User: The target is a bacterial cupin type-2 domain-containing protein.

Target sequence: MSFQTNIIEATKKNKFFRQVLFTGKKSQLVVMSIKKNGEIGEETHDNVEQILFFLRGEGKAILDGVESPITKGDVVIVTPGTKHNFINTGKGALKVYTVYCPPNHIDGRIHKTKKQADKDKEDEEFGHQVQ

Starting binder: HLTEQERQERIALYEKMRVKYAQRAAELRPQVAVVRAELERIRGITGGGGPNATPEERRVAEELLELERALHIAETNAEFAEAFIAKLRQ

Computed backbone of the complex, before any changes:
């Protein structure tokens, strides 16, 4: 099955911390909304490359300890093995759409909050098994 | 690096996932087939899709899209679970 959407509108509409929109055989499309004072969370993916597109808001990228500002229109590519986090430093939600290569989350997964995402051990294990 | 016990626990986890999503796919396939046939019947009457699609045709097309997305989720998750089990059993 192929997939088409307006990713700008899907990202704007998304209120959830993480929502998997589509899982292909080699890539996975996900939208995220990071609340004020929130973060994606520190992670390292040994065998997954992630491309993040920042649609709206202001933030800070931390890549292997190196901090850089993030603003609307920025793209970050996190290569396998890079320790990374993204922090919302703005006054509103940080709106992101992102692609994982290969897929890193169970298809159709929705995490309404970061706390819910952190408690989802089945999804966490799925990501580890992909690696 | 996994112990035999850890490996068997992971296989059990992914068997649960595989069964869950395989059952969901089996439930969805006949629903997809019925709605697809209805859309084809409607389009055979109207001459097929396009800007002049009736509200009924649009509703049935939307329903089909939603069911096809749900079926894709179920089949995809079952396929990944099956692949993980196969790898763990190597």
């Amino acid at each position: 099955m192929s997939f088409q959407t307006n990713i700008i509108e899907a990202t704007k509409k998304n209120k959830f911390f993480r929502q998997v929109l589509f899982t292909g055989k080699k890539s996975q499309l996900v939208v995220m909304s990071i609340k004020k004072n929130g973060e994606i969370g520190e992670e390292t993916h040994d065998n997954v490359e992630q491309i993040l597109f920042f649609l709206r808001g202001e933030g800070k990228a931390i890549l292997d300890g190196v901090e850089s500002p993030i603003t609307k229109g920025d793209v970050v590519i996190v290569t396998p093995g890079t320790k990374h986090n993204f922090i919302n430093t703005g006054k509103g939600a940080l709106k992101v759409y992102t692609v994982y290569c290969p897929p890193n989350h169970i298809d159709g997964r929705i995490h309404k909050t970061k706390k819910q995402a952190d408690k989802d051990k089945e999804d966490e294990e799925f990501g580890h098994q992909v690696q | 690096h996994l112990t035999e016990q850890e490996r068997q626990e992971r296989i059990a986890l992914y068997e649960k996932m595989r069964v869950k999503y395989a059952q969901r796919a089996a439930e969805l396939r006949p629903q997809v087939a019925v709605v697809r046939a209805e859309l084809e019947r409607i389009r055979g009457i109207t001459g097929g899709g396009g800007p002049n699609a009736t509200p009924e045709e649009r509703r049935v097309a939307e329903e089909l899209l939603e069911l096809e997305r749900a079926l894709h989720i179920a089949e995809t998750n079952a396929e990944f679970a099956e692949a993980f089990i196969a790898k763990l059993r190597q």

Reply: All structures and binding effects here are predictions, with no binder made or tested.

User: What happens on changing the binder's isoleucine 73 to lysine?

Reply: Ile73, in helix 2, rests against the target's Asp107 and Gly108. The mutant ranks lower than the start. Lysine keeps both contacts, while binder Glu68 and Arg69 gain contact at the target's N-terminus. Partly burying a charge may cost more than the nearby aspartate repays.

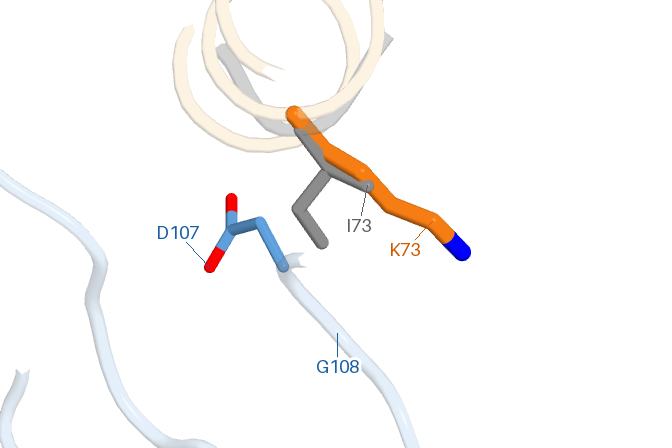
Isoleucine 73 to lysine, with the old side chain gray, the new one orange and target Asp107 and Gly108 blue. These views use one predicted model apiece and draw its polar contacts as dashes; a bond that most other predictions lack is treated as absent in the text.

User: What about arginine 69 to aspartate with phenylalanine 80 to leucine?

Reply: On helix 2, Arg69 grazes target Met1 and Phe3, and Phe80 lies against target Pro103 and Phe126. Computed binding goes down sharply, and the binder cannot be placed reliably. Charge reversal or lost aromatic surface could be responsible.

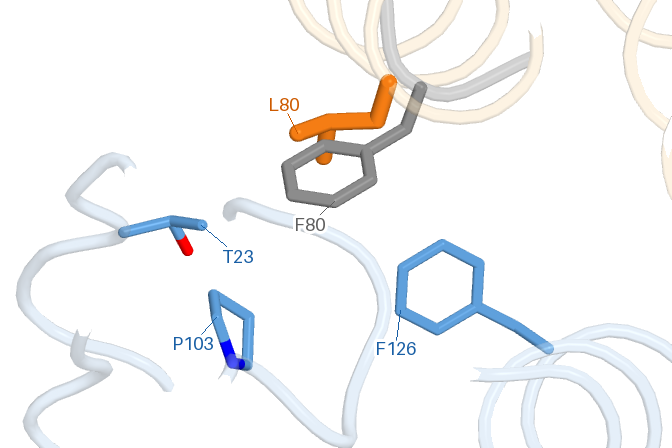
Phenylalanine 80 to leucine, with target Thr23, Pro103 and Phe126.

User: And leucine 13 to methionine with glutamate 68 to arginine?

Reply: Leu13, in helix 1, touches target Glu125, while Glu68, in helix 2, skims target Met1. The ranking hardly moves. Methionine keeps its partner and arginine meets Met1 more fully, apparently to little benefit. The start remains the working design.

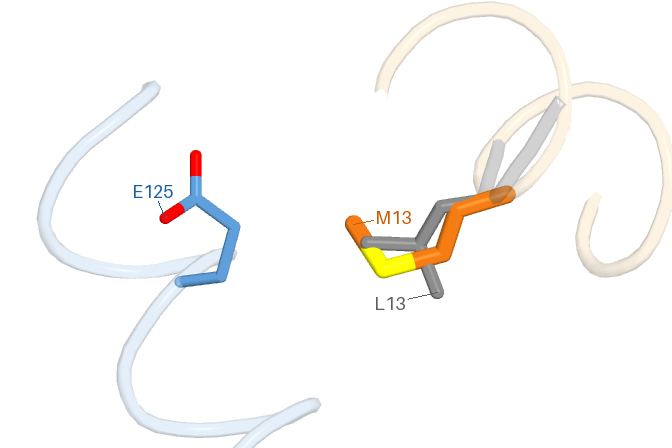
Leucine 13 to methionine, beside target Glu125.

User: How does leucine 13 to valine fare with asparagine 77 to serine?

Reply: Leu13 contacts target Glu125, and Asn77, in helix 2, hydrogen-bonds to the backbone of target Asp107. The calculation strongly disfavors the pair and finds no dependable arrangement. Serine may be too short for that bond, though valine, a poor helix former, could also contribute.

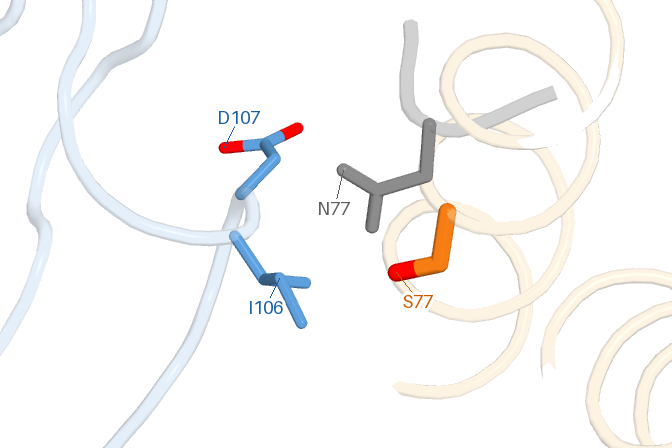
Asparagine 77 to serine, with target Ile106 and Asp107.

User: What comes of tyrosine 14 to leucine with glutamate 79 to tryptophan?

Reply: Tyr14, in helix 1, hydrogen-bonds to the target's Glu125 backbone and touches its Gln129. Glu79, in helix 2, has no lasting partner. This mutant ranks higher and becomes the working design.

Leu14 gives up the hydrogen bond but keeps Gln129. Trp79 and binder Phe80 now meet target Lys25, and binder Lys20 forms a salt bridge with target Glu122. An aromatic ring can lie favorably along a lysine, which may help, but neither swap can be credited alone.

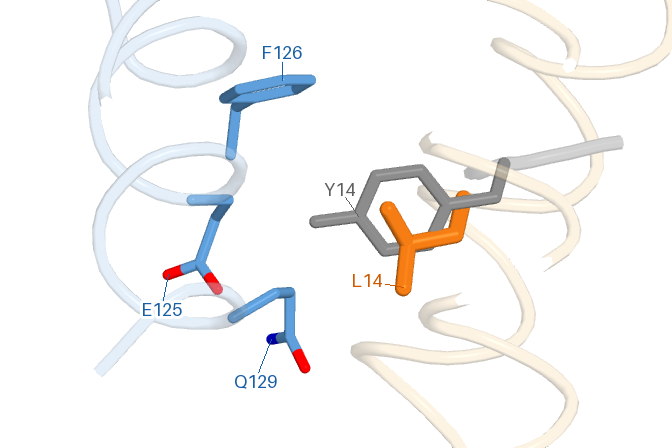
Tyrosine 14 to leucine, with target Glu125, Phe126 and Gln129.

User: What about asparagine 77 to serine with leucine 88 to tyrosine?

Reply: Asn77 bonds to the target's Asp107 backbone, and Leu88, late in helix 2, brushes target Gln129. The predicted effect is strongly negative, leaving the binder's placement uncertain. Both mutants carrying Ser77 behave this way, which points to that swap without isolating it.

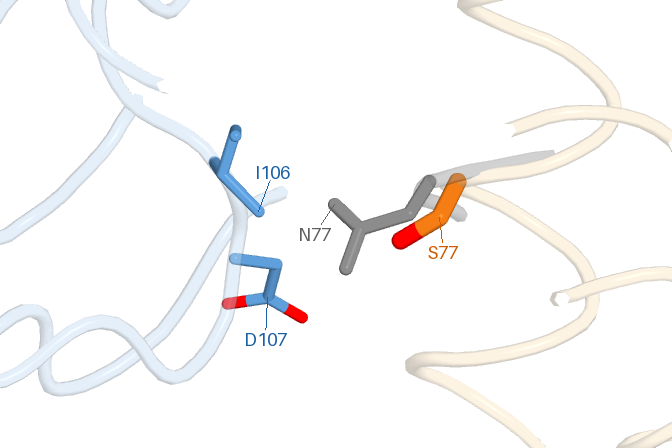
Asparagine 77 to serine, overlaid on the earlier design's pose, with target Ile106 and Asp107.

User: And leucine 88 to isoleucine alone?

Reply: Leu88 only just reaches target Gln129. Computed binding is essentially unchanged. Isoleucine makes the same glancing contact, so its different branching probably matters little at this edge.

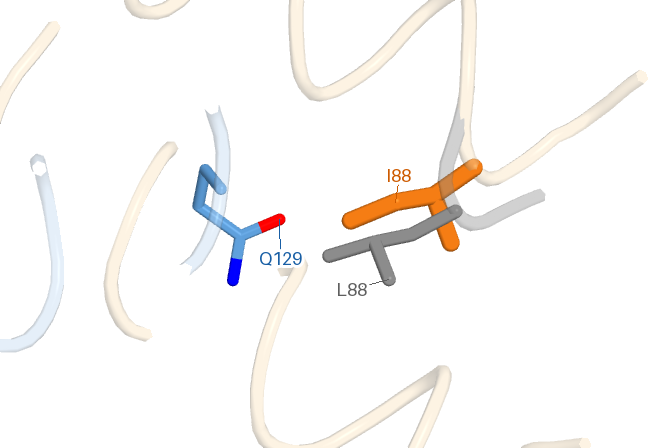
Leucine 88 to isoleucine, near target Gln129.

User: What does glutamate 68 to aspartate do with isoleucine 73 to leucine?

Reply: Glu68 grazes target Met1, and Ile73 sits against target Asp107 and Gly108. The pair is disfavored by the calculation. Both new residues keep the same partners, so the contacts do not explain the drop.

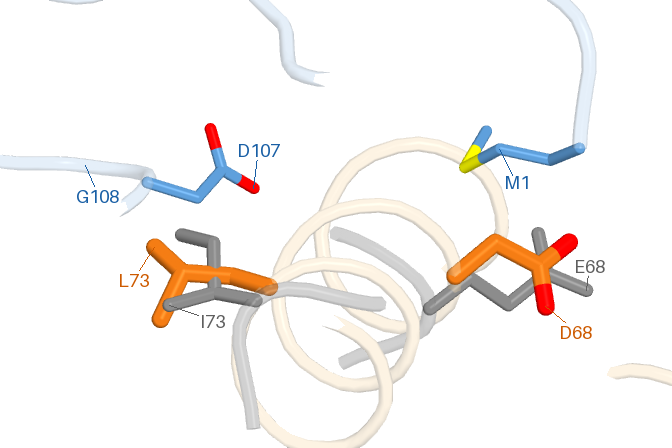
Isoleucine 73 to leucine and glutamate 68 to aspartate, with target Met1, Asp107 and Gly108.

User: How about asparagine 77 to phenylalanine?

Reply: Asn77 nestles against target Asp107 and bonds to its backbone. The mutant ranks far lower, with no trustworthy model of the complex. The ring cannot replace the amide's hydrogen bond and probably crowds the loop. Together with the serine mutants, this suggests that both reach and polarity matter here.

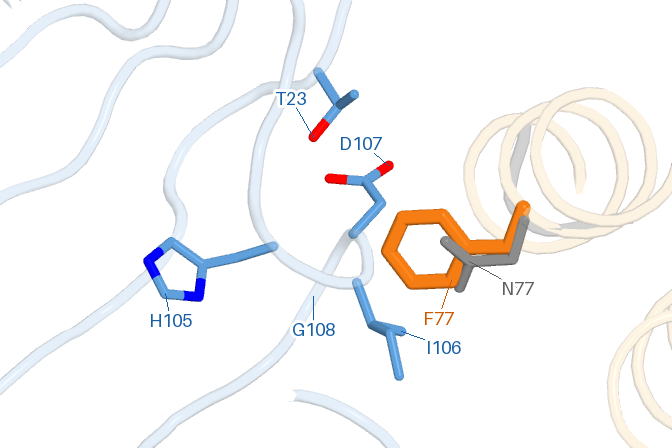
Asparagine 77 to phenylalanine, overlaid on the earlier design's pose, with target Thr23 and His105 through Gly108.

User: What does isoleucine 73 to lysine do in the current working design?

Reply: Ile73 still covers target Asp107 and Gly108. Computed binding goes down again. Lysine touches both but forms no salt bridge, consistent with a spot that prefers an uncharged side chain.

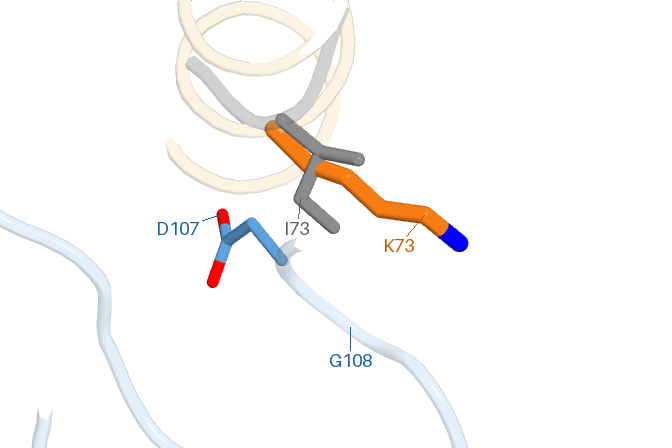
Isoleucine 73 to lysine, against target Asp107 and Gly108.

User: And isoleucine 73 to histidine with threonine 76 to asparagine?

Reply: Ile73 meets that same loop, while Thr76, a turn along helix 2, touches target Thr23. The calculation heavily disfavors this mutant. Both new residues hydrogen-bond to target Asp107, and Asn76 also bonds to the Thr23 backbone. However, binder His72 loses its own bond to that backbone and its contact with target Phe22. The added bonds may displace a more valuable arrangement.

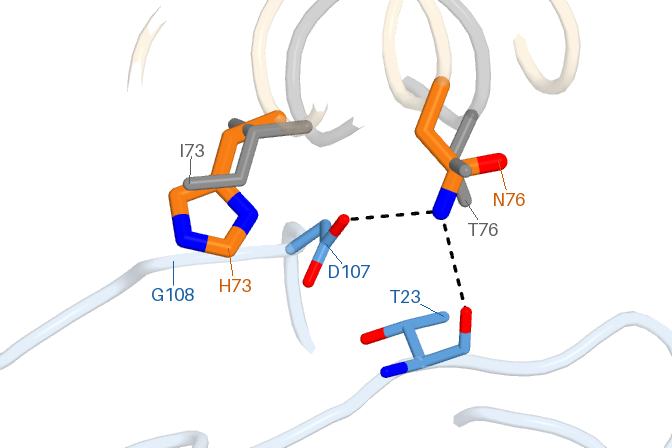
Threonine 76 to asparagine and isoleucine 73 to histidine, with target Thr23, Asp107 and Gly108.

User: What follows from methionine 17 to tyrosine with phenylalanine 84 to leucine?

Reply: Met17, in helix 1, contacts target Ile106 and Phe126. Phe84, in helix 2, contacts target Phe126, Gln129 and Val130. The predicted effect is large and negative. Tyr17 touches only target Glu122, Leu84 keeps only Gln129, and binder Arg10 loses its salt bridge to target Glu125. Uncovering Phe126 from both helices is a likely cause.

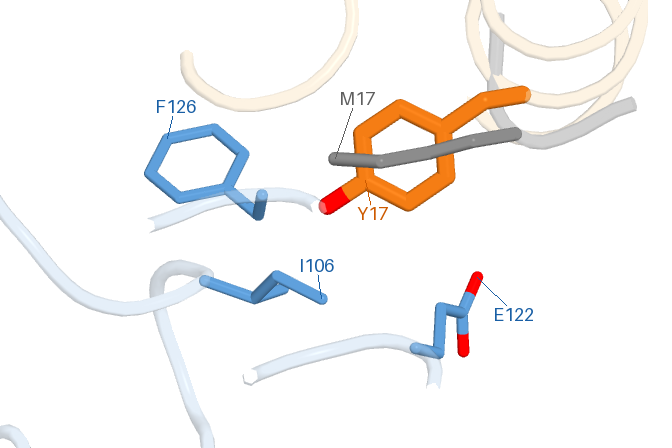
Methionine 17 to tyrosine, with target Ile106, Glu122 and Phe126.

User: What about lysine 20 to arginine?

Reply: Lys20, in helix 1, pairs with target Glu122. The mutant ranks about level with the working design. Arginine preserves the salt bridge, so either positive side chain seems to serve.

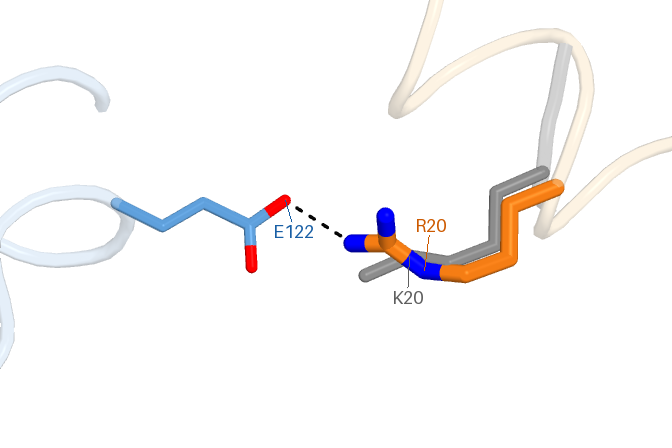
Lysine 20 to arginine, beside target Glu122.

User: And isoleucine 73 to methionine?

Reply: Ile73 lies on target Asp107 and Gly108. The predicted effect is neutral. Methionine keeps both contacts, plausibly because it is flexible and nonpolar, fitting the loop without lysine's charge.

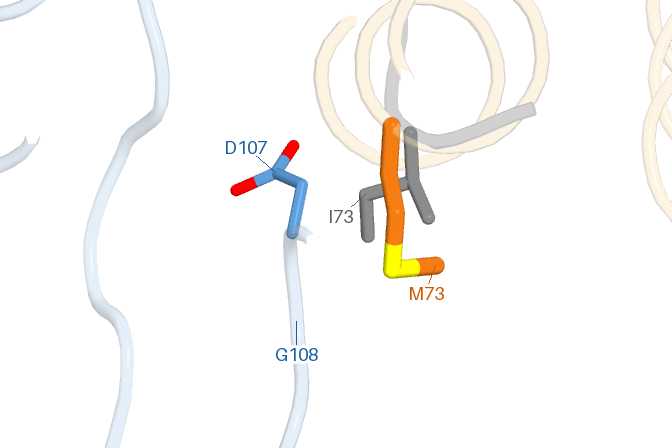
Isoleucine 73 to methionine, with target Asp107 and Gly108.

User: How does glutamate 27 to glutamine fare with alanine 70 to glutamate?

Reply: Neither Glu27 in helix 1 nor Ala70 in helix 2 consistently touches the target. Computed binding holds steady. Their replacements also make no lasting contact, which probably explains why the charge changes are tolerated.

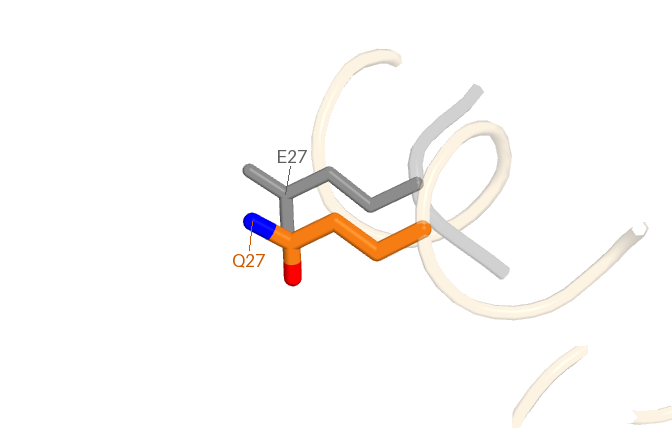
Glutamate 27 to glutamine, with no target residue near enough to draw.

User: What happens with phenylalanine 80 to arginine?

Reply: Phe80 contacts target Lys25, Pro103 and Phe126. Computed binding goes up, and the swap joins the working design.

Arginine still lies against Pro103 and Phe126 and adds hydrogen bonds to the target backbone at Pro103 and His105. Binder Leu14 gains target Glu125 and Phe126, and binder Ala81 also reaches Phe126, although binder Trp79 leaves Lys25. Arginine's hydrocarbon stem probably stands in for the ring, while its tip satisfies backbone carbonyls that phenylalanine cannot.

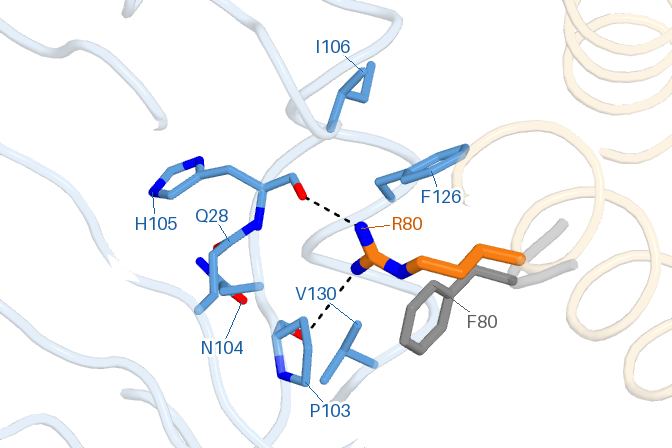
Phenylalanine 80 to arginine, with target Gln28, Pro103 through Ile106, Phe126 and Val130.

User: What about glycine 48 to serine?

Reply: Gly48 sits in a binder loop with no regular target partner. The calculation has no real preference. Serine also stays out of the interface, and the loop appears to accommodate it.

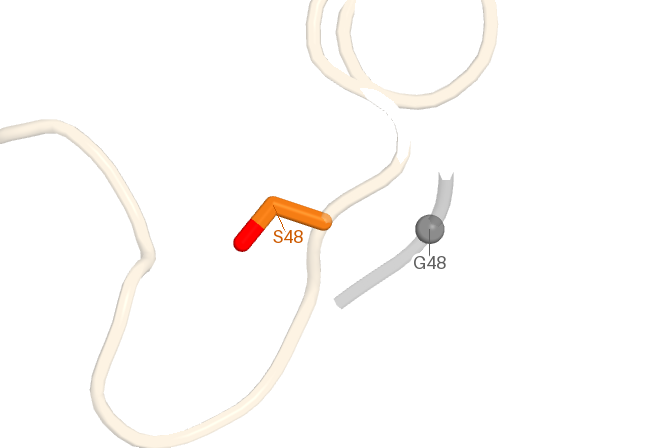
Glycine 48 to serine, with no target residue within drawing range.

User: And leucine 14 to valine with glutamate 68 to phenylalanine?

Reply: Leu14 spans target Glu125, Phe126 and Gln129, while Glu68 brushes target Met1. This pair ranks much lower. Phe68 settles against Met1, but Val14 retains only Phe126. Binder Arg80 loses its bond to target Pro103, and binder Leu88 loses Gln129. The shorter valine may loosen the whole patch, though the swaps are not separated.

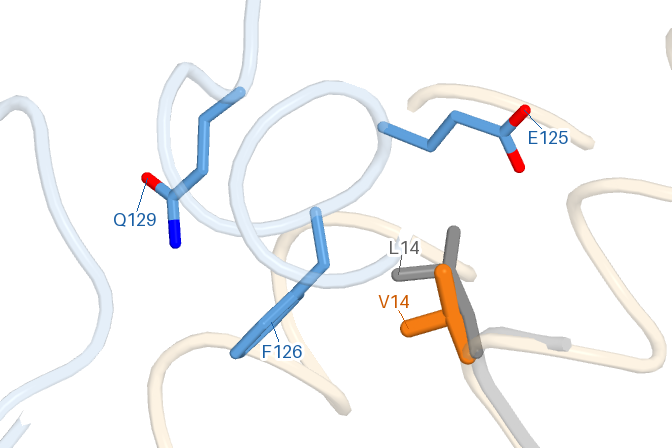
Leucine 14 to valine, with target Glu125, Phe126 and Gln129.

User: What comes of isoleucine 73 to tyrosine with phenylalanine 84 to valine?

Reply: Ile73 touches target Asp107 and Gly108, and Phe84 covers target Phe126, Gln129 and Val130. Computed binding goes down steeply. Tyr73 keeps its partners, but Val84 reaches only Val130. Binder Arg10 trades its salt bridge with target Glu125 for hydrogen bonds to Gln129, and binder Leu14 also leaves Glu125. Losing the Phe84 ring is a plausible cause, though tyrosine's bulk may contribute.

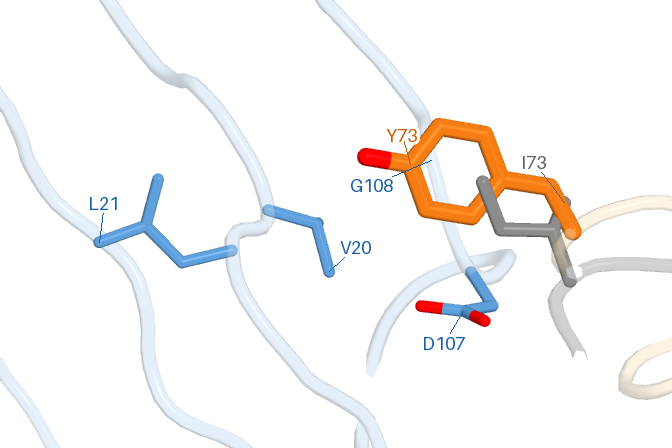
Isoleucine 73 to tyrosine, with target Val20, Leu21, Asp107 and Gly108.

User: Which design comes out best overall?

Reply: It carries tyrosine 14 to leucine, glutamate 79 to tryptophan and phenylalanine 80 to arginine. It ranks far higher than the start, and its interface is predicted with confidence.

Final binder: HLTEQERQERIALLEKMRVKYAQRAAELRPQVAVVRAELERIRGITGGGGPNATPEERRVAEELLELERALHIAETNAWRAEAFIAKLRQ

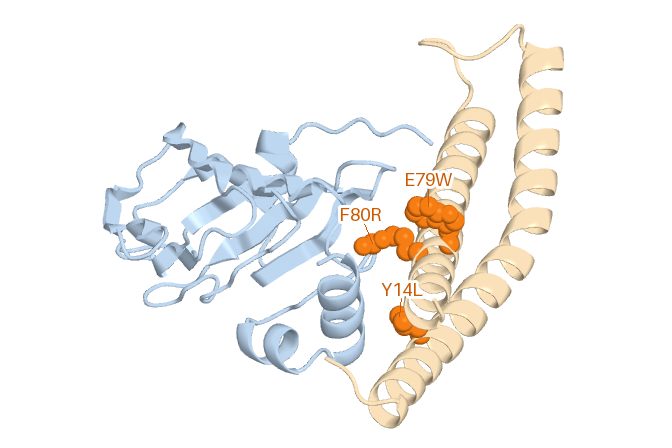
The final complex, with the target pale blue, the binder pale orange and side chains that differ from the start as orange spheres.

User: What does this target want from a binder?

Reply: The predictions favor nonpolar cover around target Phe126, supplied by binder Leu14, Met17, Ala81 and Phe84. They also favor side chains that reach the target's backbone: Arg80 to Pro103 and His105, Asn77 to Asp107, and probably His72 to Thr23. Binder position 73 suits isoleucine or methionine. Positive side chains at binder positions 10 and 20 complement target Glu125 and Glu122. Binder Trp79 is retained but ends without a stable contact, so its value is uncertain.

The calculation disfavors lysine at binder position 73 and every tested replacement of Asn77. Mutants that shrink Leu14 or Phe84, or add polar contacts at the expense of His72, also rank much lower, though that evidence comes from paired swaps.